The target is a bacterial ABM domain-containing protein: MSTVKSAERHIICEVRGQAAHRARVEELLLELVGPARAEAGCLYYDLYQQSDEPDTFYIVDGWASAEAVAEHAEHPNVTKVVERLLPLLEVPLKVTTSNRVSDPA

The starting binder is a nanobody of 120 residues: QVQLQESGGGLVQPGGSLRLSCAASGFTIRDYAMSWVRQAPGEGREWVSSIVVKNDSKYYAKSVKGRFTIARDNVKNTLYLLMDSLKSDDTAVYYCAKSDPLYMFMYDSWGQGTQVTVSS

The predicted pose of the binder on its target:
């Protein structure tokens, strides 16, 4: 496939909150969305709540390059939010990195 | 050079207790997520427990919650796993692993493991 598509990085992050902290977990994750979408290399950044397990959230985000992902991971807003988020989780964050296979719409 | 060395494994009867240690060198555990992962004979690796050391956030697999306690000593740069109420199903090689707090299941360093055997 195209070398342009192979530069992209696509991420699924599973966030499993403690039941008592669902609303705060959602609030913290929403604080990531606007700033992440404003980053130069961000292709998309979307937050979802799992339909059957509402304490579980997914961030599905795409980046133009590996460098863009690294800049995002080091972003002060990400660091601040993650620090506050971690004590509220039931299990550690699960981050899966993927490559685009289908052509963009 | 990053090194992790586990110790404290051994043979114990069901219901017994053990304390595992993981001495870390080449990095400061305070800055990372530290995990215990175990592997029983013929099985894949199973996550047991993690701690984000800086903010003391602790996580446990369902199979060990209430029986195991993860701890650390920042001065000795050492991670611990206190195992109580041990069962035969806990028999495994126990590994200590290091990761970034954001990517806790992407371990970048492992120890050699220490054997825990629970049998009568």
């Amino acid at each position: 496939m195209s070398t342009v598509k192979s530069a992209e990085r696509h991420i699924i992050c599973e966030v499993r909150g403690q039941a008592a902290h669902r609303a705060r977990v959602e609030e913290l994750l929403l604080e990531l969305v606007g700033p992440a979408r404003a980053e130069a290399g961000c292709l998309y950044y979307d937050l979802y709540q799992q339909s059957d397990e509402p304490d579980t959230f997914y961030i599905v985000d795409g980046w133009a390059s590996a460098e863009a992902v690294a800049e995002h991971a080091e972003h002060p807003n990400v660091t601040k939010v993650v620090e506050r988020l971690l004590p509220l989780l039931e299990v550690p964050l699960k981050v899966t990195t993927s490559n685009r296979v289908s052509d963009p719409a | 050079q990053v090194q992790l060395q586990e110790s404290g494994g051994g043979l114990v009867q069901p219901g017994g207790s053990l304390r595992l240690s993981c001495a870390a060198s080449g990095f400061t555990i305070r800055d990372y997520a530290m995990s215990w992962v175990r592997q029983a004979p013929g099985e894949g690796r199973e996550w047991v427990s993690s701690i984000v050391v800086k903010n003391d956030s602790k996580y446990y697999a369902k199979s060990v919650k209430g029986r195991f306690t993860i701890a650390r000593d920042n001065v000795k740069n050492t991670l611990y796993l206190l195992m109580d109420s041990l069962k035969s199903d806990d028999t495994a090689v126990y590994y200590c692993a290091k990761s970034d707090p954001l990517y806790m299941f992407m371990y970048d360093s492992w120890g050699q493991g220490t054997q825990v055997t629970v049998s009568s």

The site spans helical target residues, including A73, V82, E83, L86 and P87, a loop from L89 to L93, and strand residues K94 and V95. The nanobody meets it with CDR2, CDR3 and part of its framework. Numbering is sequential along each chain and follows no antibody scheme. All structures and binding outcomes here are computed predictions, not measurements. Each step is compared with the baseline, the best design so far.

Is L102Q a neutral change as far as binding goes?

Prediction: No, it is detrimental. In CDR3, the binder's L102 rests against target A73 and V82, and with glutamine there the nanobody cannot be placed reliably. A polar amide probably suits this nonpolar patch less well than leucine does.

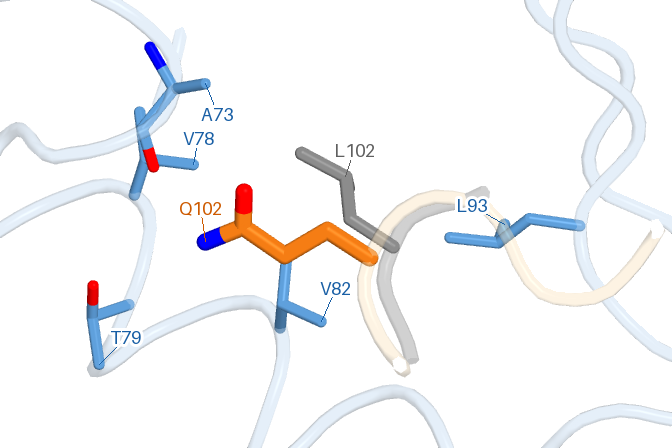
L102Q laid onto the baseline pose near target A73 and V82, with the old side chain gray, the new one orange and target residues blue. Each close-up shows one of several predicted models, with close polar atoms joined by dashes; the description keeps to bonds found in a majority of the models.

May I ask whether Y59R is bad news for binding?

Prediction: Yes, it is bad news. The binder's Y59, in CDR2, hydrogen-bonds to the backbone of target L86 and lies against L89, V91 and P92. The arginine variant has no dependable pose, which suggests that a flexible, charged chain is a poor substitute for a ring on this loop.

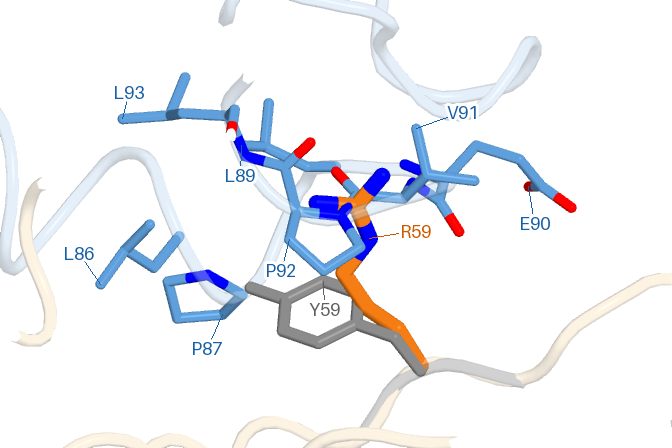
Y59R laid onto the baseline pose, beside target L86, L89, V91 and P92.

True or false: would K54Y+Y103I+M104V boost affinity?

Prediction: False; affinity goes down. In the binder, K54 of CDR2 has no lasting contact, while Y103 and M104 of CDR3 do: the first touches target V95, the second target L86 and P92. The variant's placement is uncertain. Shorter, branched side chains may fit CDR3 poorly, but no single mutation can be blamed.

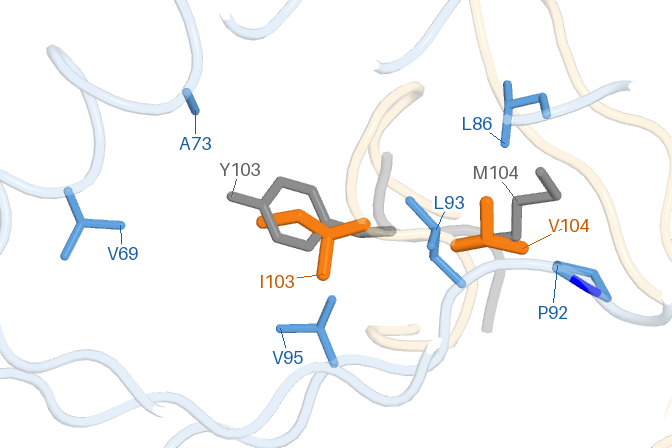
Y103I and M104V, with target L86, P92 and V95.

Would N55L leave the nanobody binding any differently from the baseline?

Prediction: Yes, it binds more strongly. Asparagine at this CDR2 position hydrogen-bonds to the backbone of target E83. Leucine instead leans on target E83 and L86, while the binder's M104 loses its contact with L86. Nonpolar packing against the helix appears to be worth more than the hydrogen bond. N55L joins the baseline.

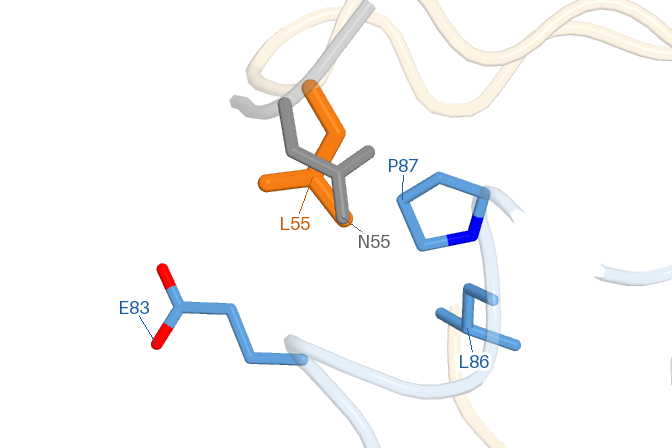
N55L beside target E83, L86 and P87.

Can you say whether Y59W raises binding?

Prediction: It doesn't; binding is about flat. Tryptophan covers target L86, V91 and P92, and the backbone hydrogen bond moves from target L86 to L89. One aromatic side chain seems able to stand in for another here. The baseline keeps tyrosine.

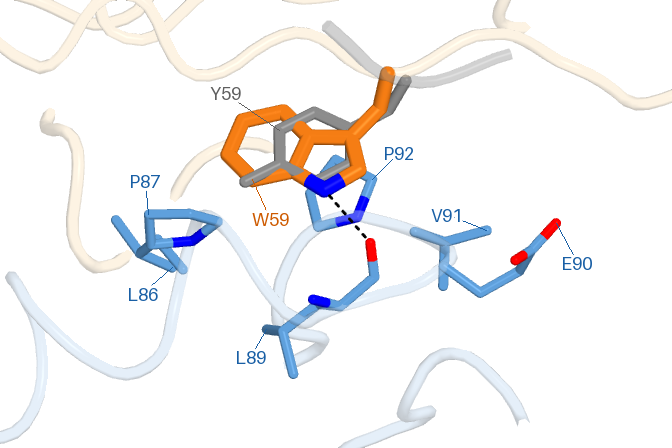
Y59W with target L86, L89, V91 and P92.

Is S57V neutral for binding?

Prediction: No, it is highly beneficial. The binder's S57, in CDR2, only grazes target L86 and P87. Valine settles against P87, although the binder's L55 gives up its contact with target L86. The likely gain is a compact hydrophobic group on the proline ring, where serine offers little. The baseline now carries N55L+S57V.

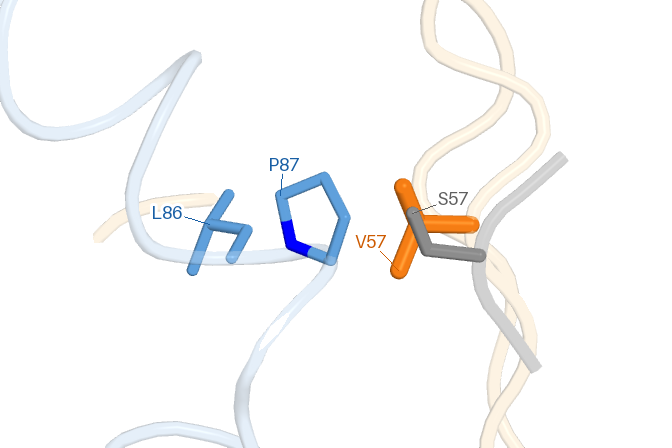
S57V next to target L86 and P87.

Is V57L+Y103F+F105N bad news for the binder?

Prediction: Yes, binding suffers. Leucine 57 adds target L86 to its P87 contact, and phenylalanine 103 adds target A73 to V95. In CDR3, F105 lies along target P92, L93 and K94, whereas asparagine touches K94 and V95 and bonds to the V95 backbone. The binder's M106 also reaches target T97. Losing the ring at 105 may outweigh these additions, though this step does not isolate it.

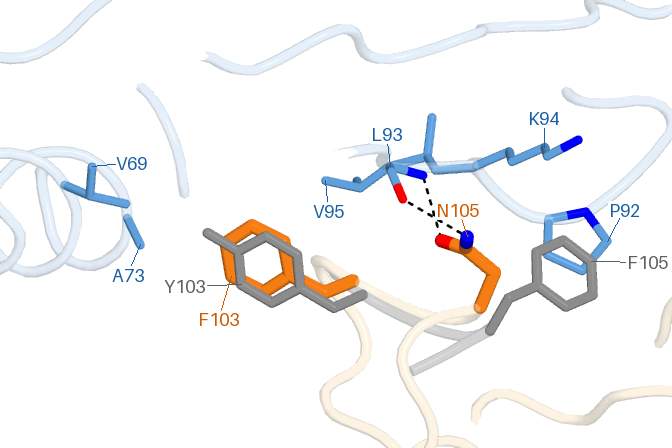
Y103F and F105N, with target A73 and P92 through V95.

True or false: would L102F+Y103R+F105R increase affinity?

Prediction: False; affinity falls. Phenylalanine 102 keeps target V82 but exchanges A73 for L86. Arginine 103 merely brushes target V69, V95 and T97, and arginine 105 hardly reaches target L93 and K94. Trading two packed rings for loosely held charges is a plausible cost, although the mutation at 102 may contribute.

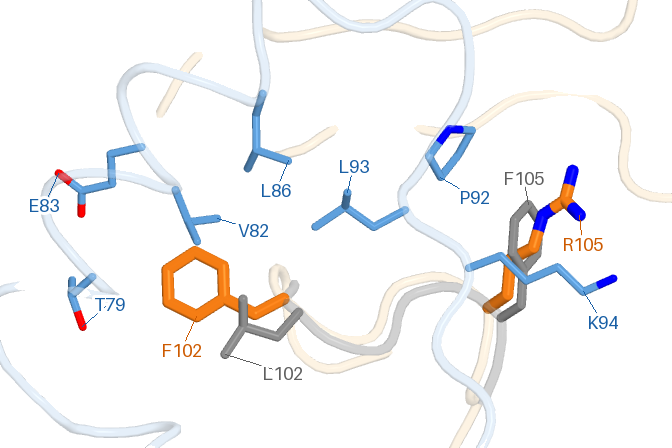
L102F and F105R among target V82, L86, P92, L93 and K94.

Would Y59W make any difference now that the baseline carries L55 and V57?

Prediction: No, binding is essentially the same. Tyrosine bonds to the backbone of target L86 and spans L89 through P92. Tryptophan again bonds to the target's L89 backbone and covers L86, V91 and P92. The larger ring brings no evident advantage and is not kept.

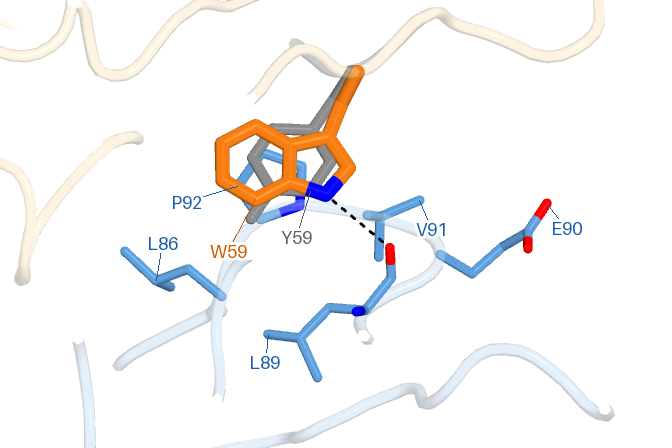
Y59W against target L86 and L89 through P92.

Does Y59D+M104D+M106L raise binding?

Prediction: It doesn't; it lowers it sharply. In the baseline, Y59 covers the target loop, M104 touches target P92 and M106 touches target V95. No reliable pose emerges for the variant. Two carboxylates facing a largely nonpolar surface, with target E90 nearby, are probably costly, but the three effects cannot be separated.

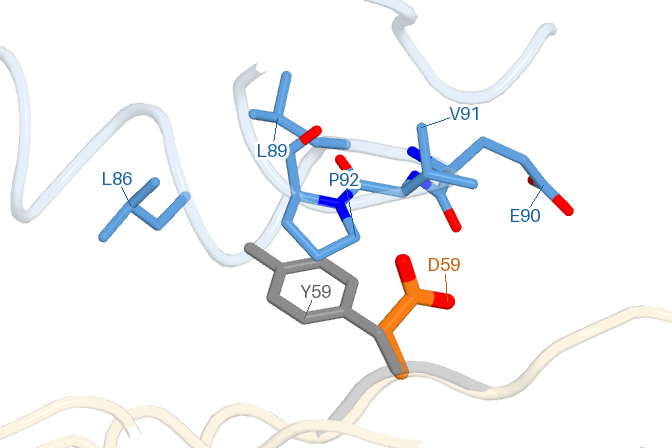
Y59D laid onto the baseline pose, with target L86 and L89 through P92.

Is L55F+Y59L+Y103F a neutral change?

Prediction: No, it is severely detrimental. The replaced residues touch target E83, the loop around V91, and V95 respectively, and the variant cannot be positioned with confidence. Every new side chain is hydrophobic, so that property alone is evidently insufficient. The missing ring at 59 or the added bulk at 55 could be responsible.

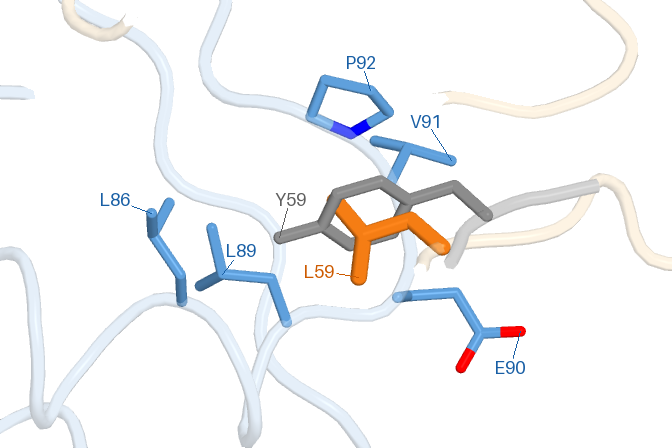
Y59L alongside target L86 and L89 through P92.

May I ask whether V52L spells trouble for binding?

Prediction: Yes, a great deal of it. The binder's V52, in CDR2, touches target L86, and so does leucine, so the contacts do not explain the loss. One possibility is that the space fits a short, beta-branched side chain and cannot comfortably take a longer one.

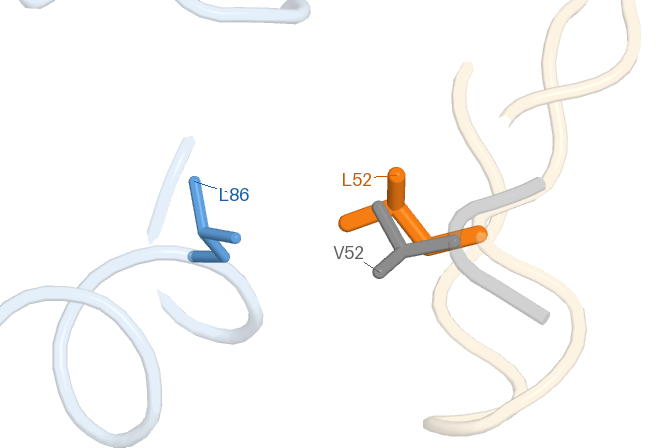
V52L beside target L86.

True or false: would V57A+Y103W+F105Y boost affinity?

Prediction: False; affinity stays roughly level. Alanine 57 nearly loses target P87, while the binder's L55 regains target L86. Tryptophan 103 leaves target V95 for A73, V78, V82 and L93, and tyrosine 105 moves from target P92, L93 and K94 to V95. Gains and losses may cancel, and none of these mutations is carried forward.

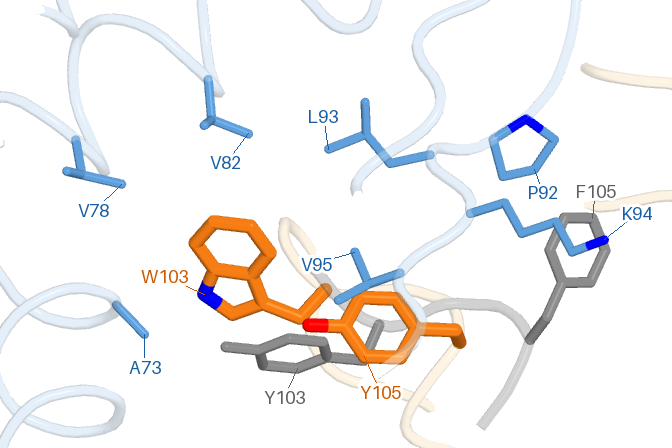
Y103W and F105Y, with target A73, V78, V82, L93 and V95.

Would S50N change how well the nanobody binds?

Prediction: Yes, it binds more weakly. Serine and asparagine at this CDR2 position both only skim target P92, leaving no clear explanation in the contacts. The larger amide might disturb neighbouring binder side chains.

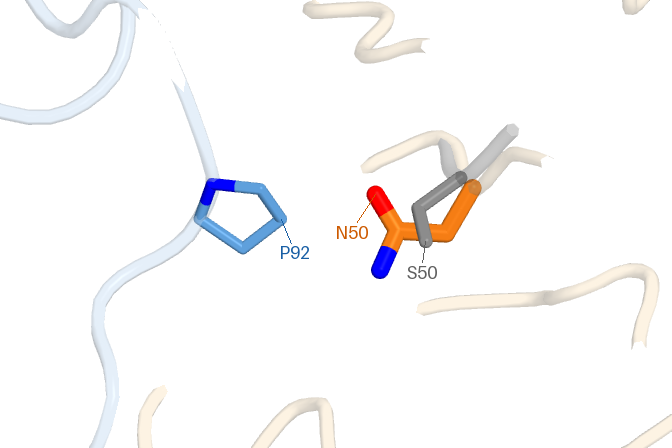
S50N near target P92.

Can you say whether Y59F+M104Q+M106Q raises binding?

Prediction: It does. Phenylalanine 59 gives up the hydrogen bond to target L86 but packs against that residue and L89 through P92. Glutamine 104 keeps the contact with target P92, glutamine 106 replaces packing on target V95 with a hydrogen bond to its backbone, and the binder's V57 gains target L86. The tyrosine hydroxyl thus seems dispensable, and the new bond to the strand may help, though credit belongs to the set. All three mutations enter the baseline.

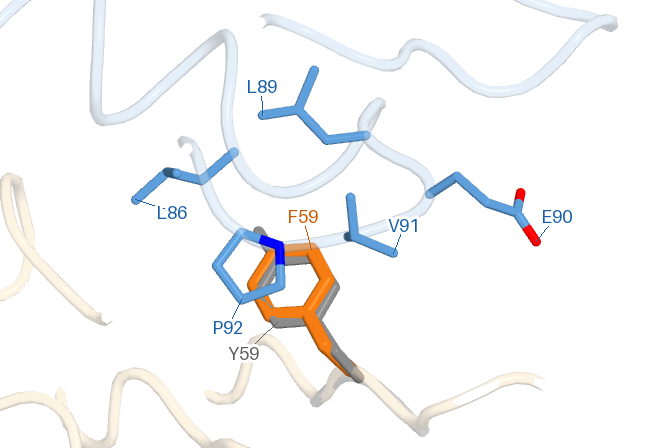
Y59F with target L86 and L89 through P92.

Is F59G neutral as far as binding goes?

Prediction: No, it is very detrimental. Glycine retains none of the ring's steady contacts with target L86 and L89 through P92, and the binder's V52 also loses target L86. The ring appears both to cover the loop and to help seat the neighbouring part of CDR2.

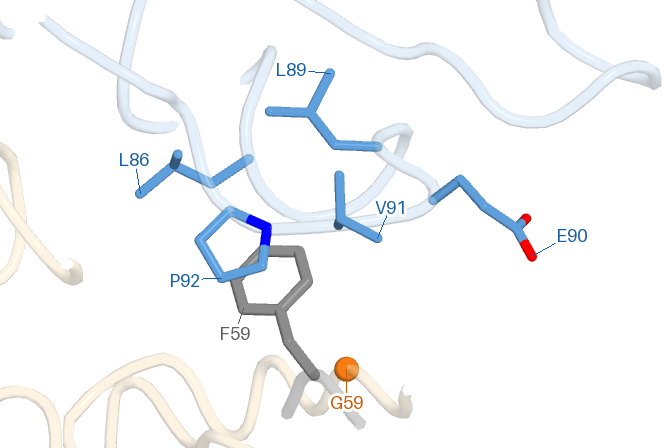
F59G opposite target L86 and L89 through P92.

Is V52F+L102T+F105D bad news for binding?

Prediction: Yes, very bad news. Phenylalanine 52 still touches target L86, but threonine 102 loses target V82 and keeps only A73. Aspartate 105 retains target K94 and bonds to the V95 backbone while letting go of P92 and L93. The binder's Q104 loses target P92 too. Reduced nonpolar packing, perhaps with crowding at 52, could account for the combined result.

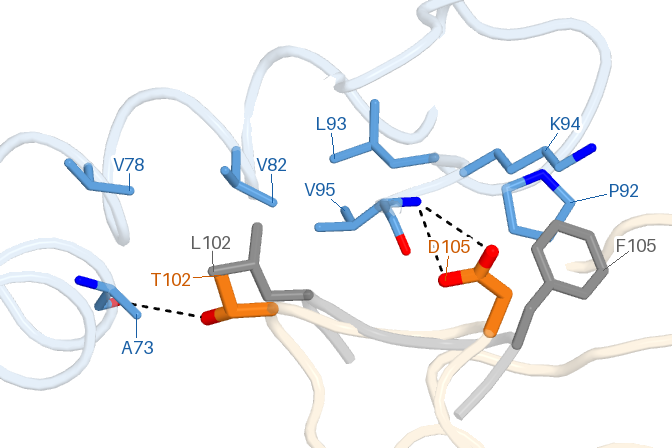
L102T and F105D, with target A73, V82 and P92 through V95.

True or false: would F105G improve affinity?

Prediction: False; affinity drops. The binder's F105 lies against target P92, L93 and K94, whereas glycine makes no lasting contact, and the binder's F59 also slips off target L86. This single mutation supports the idea that the ring at 105 contributes useful packing.

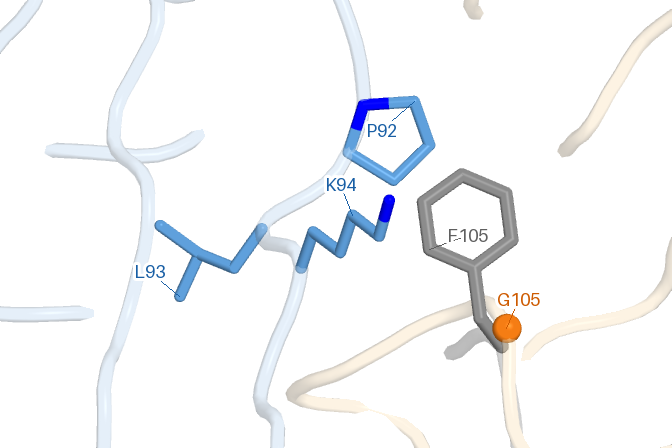
F105G beside target P92, L93 and K94.

Would F59I leave binding any different from the baseline's?

Prediction: Yes, much weaker. Isoleucine holds on to target V91 and P92 but loses L86, L89 and E90, and the binder's V52 parts from target L86. A branched aliphatic group apparently lacks the reach and flat face of an aromatic ring.

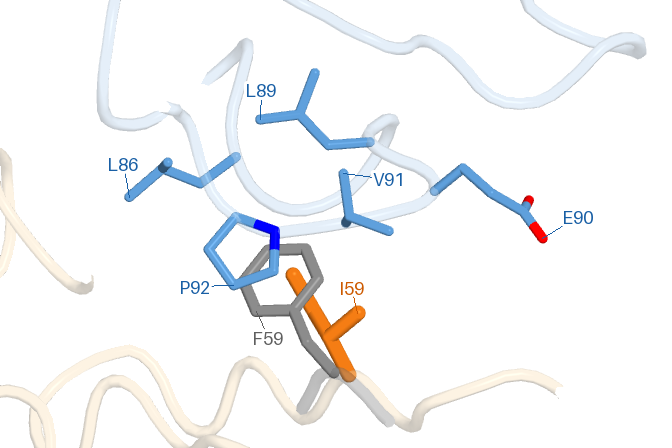
F59I with target L86 and L89 through P92.

The best design overall carries N55L+S57V+Y59F+M104Q+M106Q and is predicted to bind far better than the start, with a confidently modelled interface: QVQLQESGGGLVQPGGSLRLSCAASGFTIRDYAMSWVRQAPGEGREWVSSIVVKLDVKFYAKSVKGRFTIARDNVKNTLYLLMDSLKSDDTAVYYCAKSDPLYQFQYDSWGQGTQVTVSS

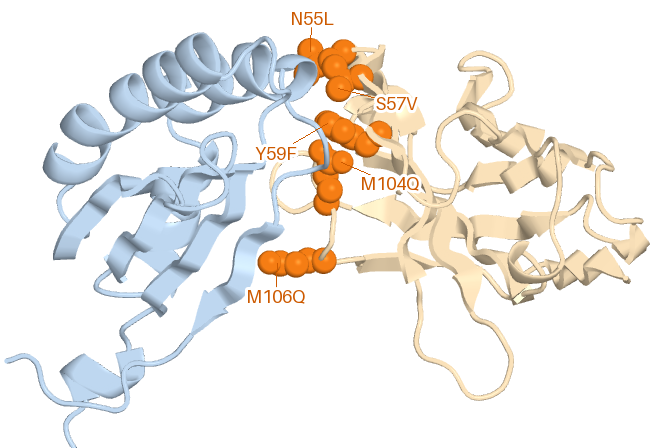
The final complex, with the target pale blue, the binder pale orange and side chains that differ from the start as orange spheres.

What, then, does this target want from a binder? The predictions favor closely fitted nonpolar side chains in CDR2, above all an aromatic ring at 59 across target L86 and the loop from L89 to P92. Phenylalanine, tyrosine and tryptophan all serve. Around that ring they favor valine at 52 against target L86, leucine at 55 against target E83, and valine at 57 against target L86 and P87. In the framework, W47 rests on target V91 and P92 and K65 forms a salt bridge with target E90, though no step tests either.

In CDR3, the predictions favor leucine at 102 on target A73 and V82, and a ring at 105 along target P92 to K94. An aromatic residue at 103 and glutamines at 104 and 106, the last bonding to the backbone of target V95, are supported only by combined mutations.

The changes to avoid, on these predictions, are removing the ring at 59 or 105, enlarging the residues at 50 or 52, making 102 polar, and placing charges against the nonpolar patches. An added contact or hydrogen bond does not by itself promise stronger predicted binding, because the side chain must also suit the shape of the surface it covers.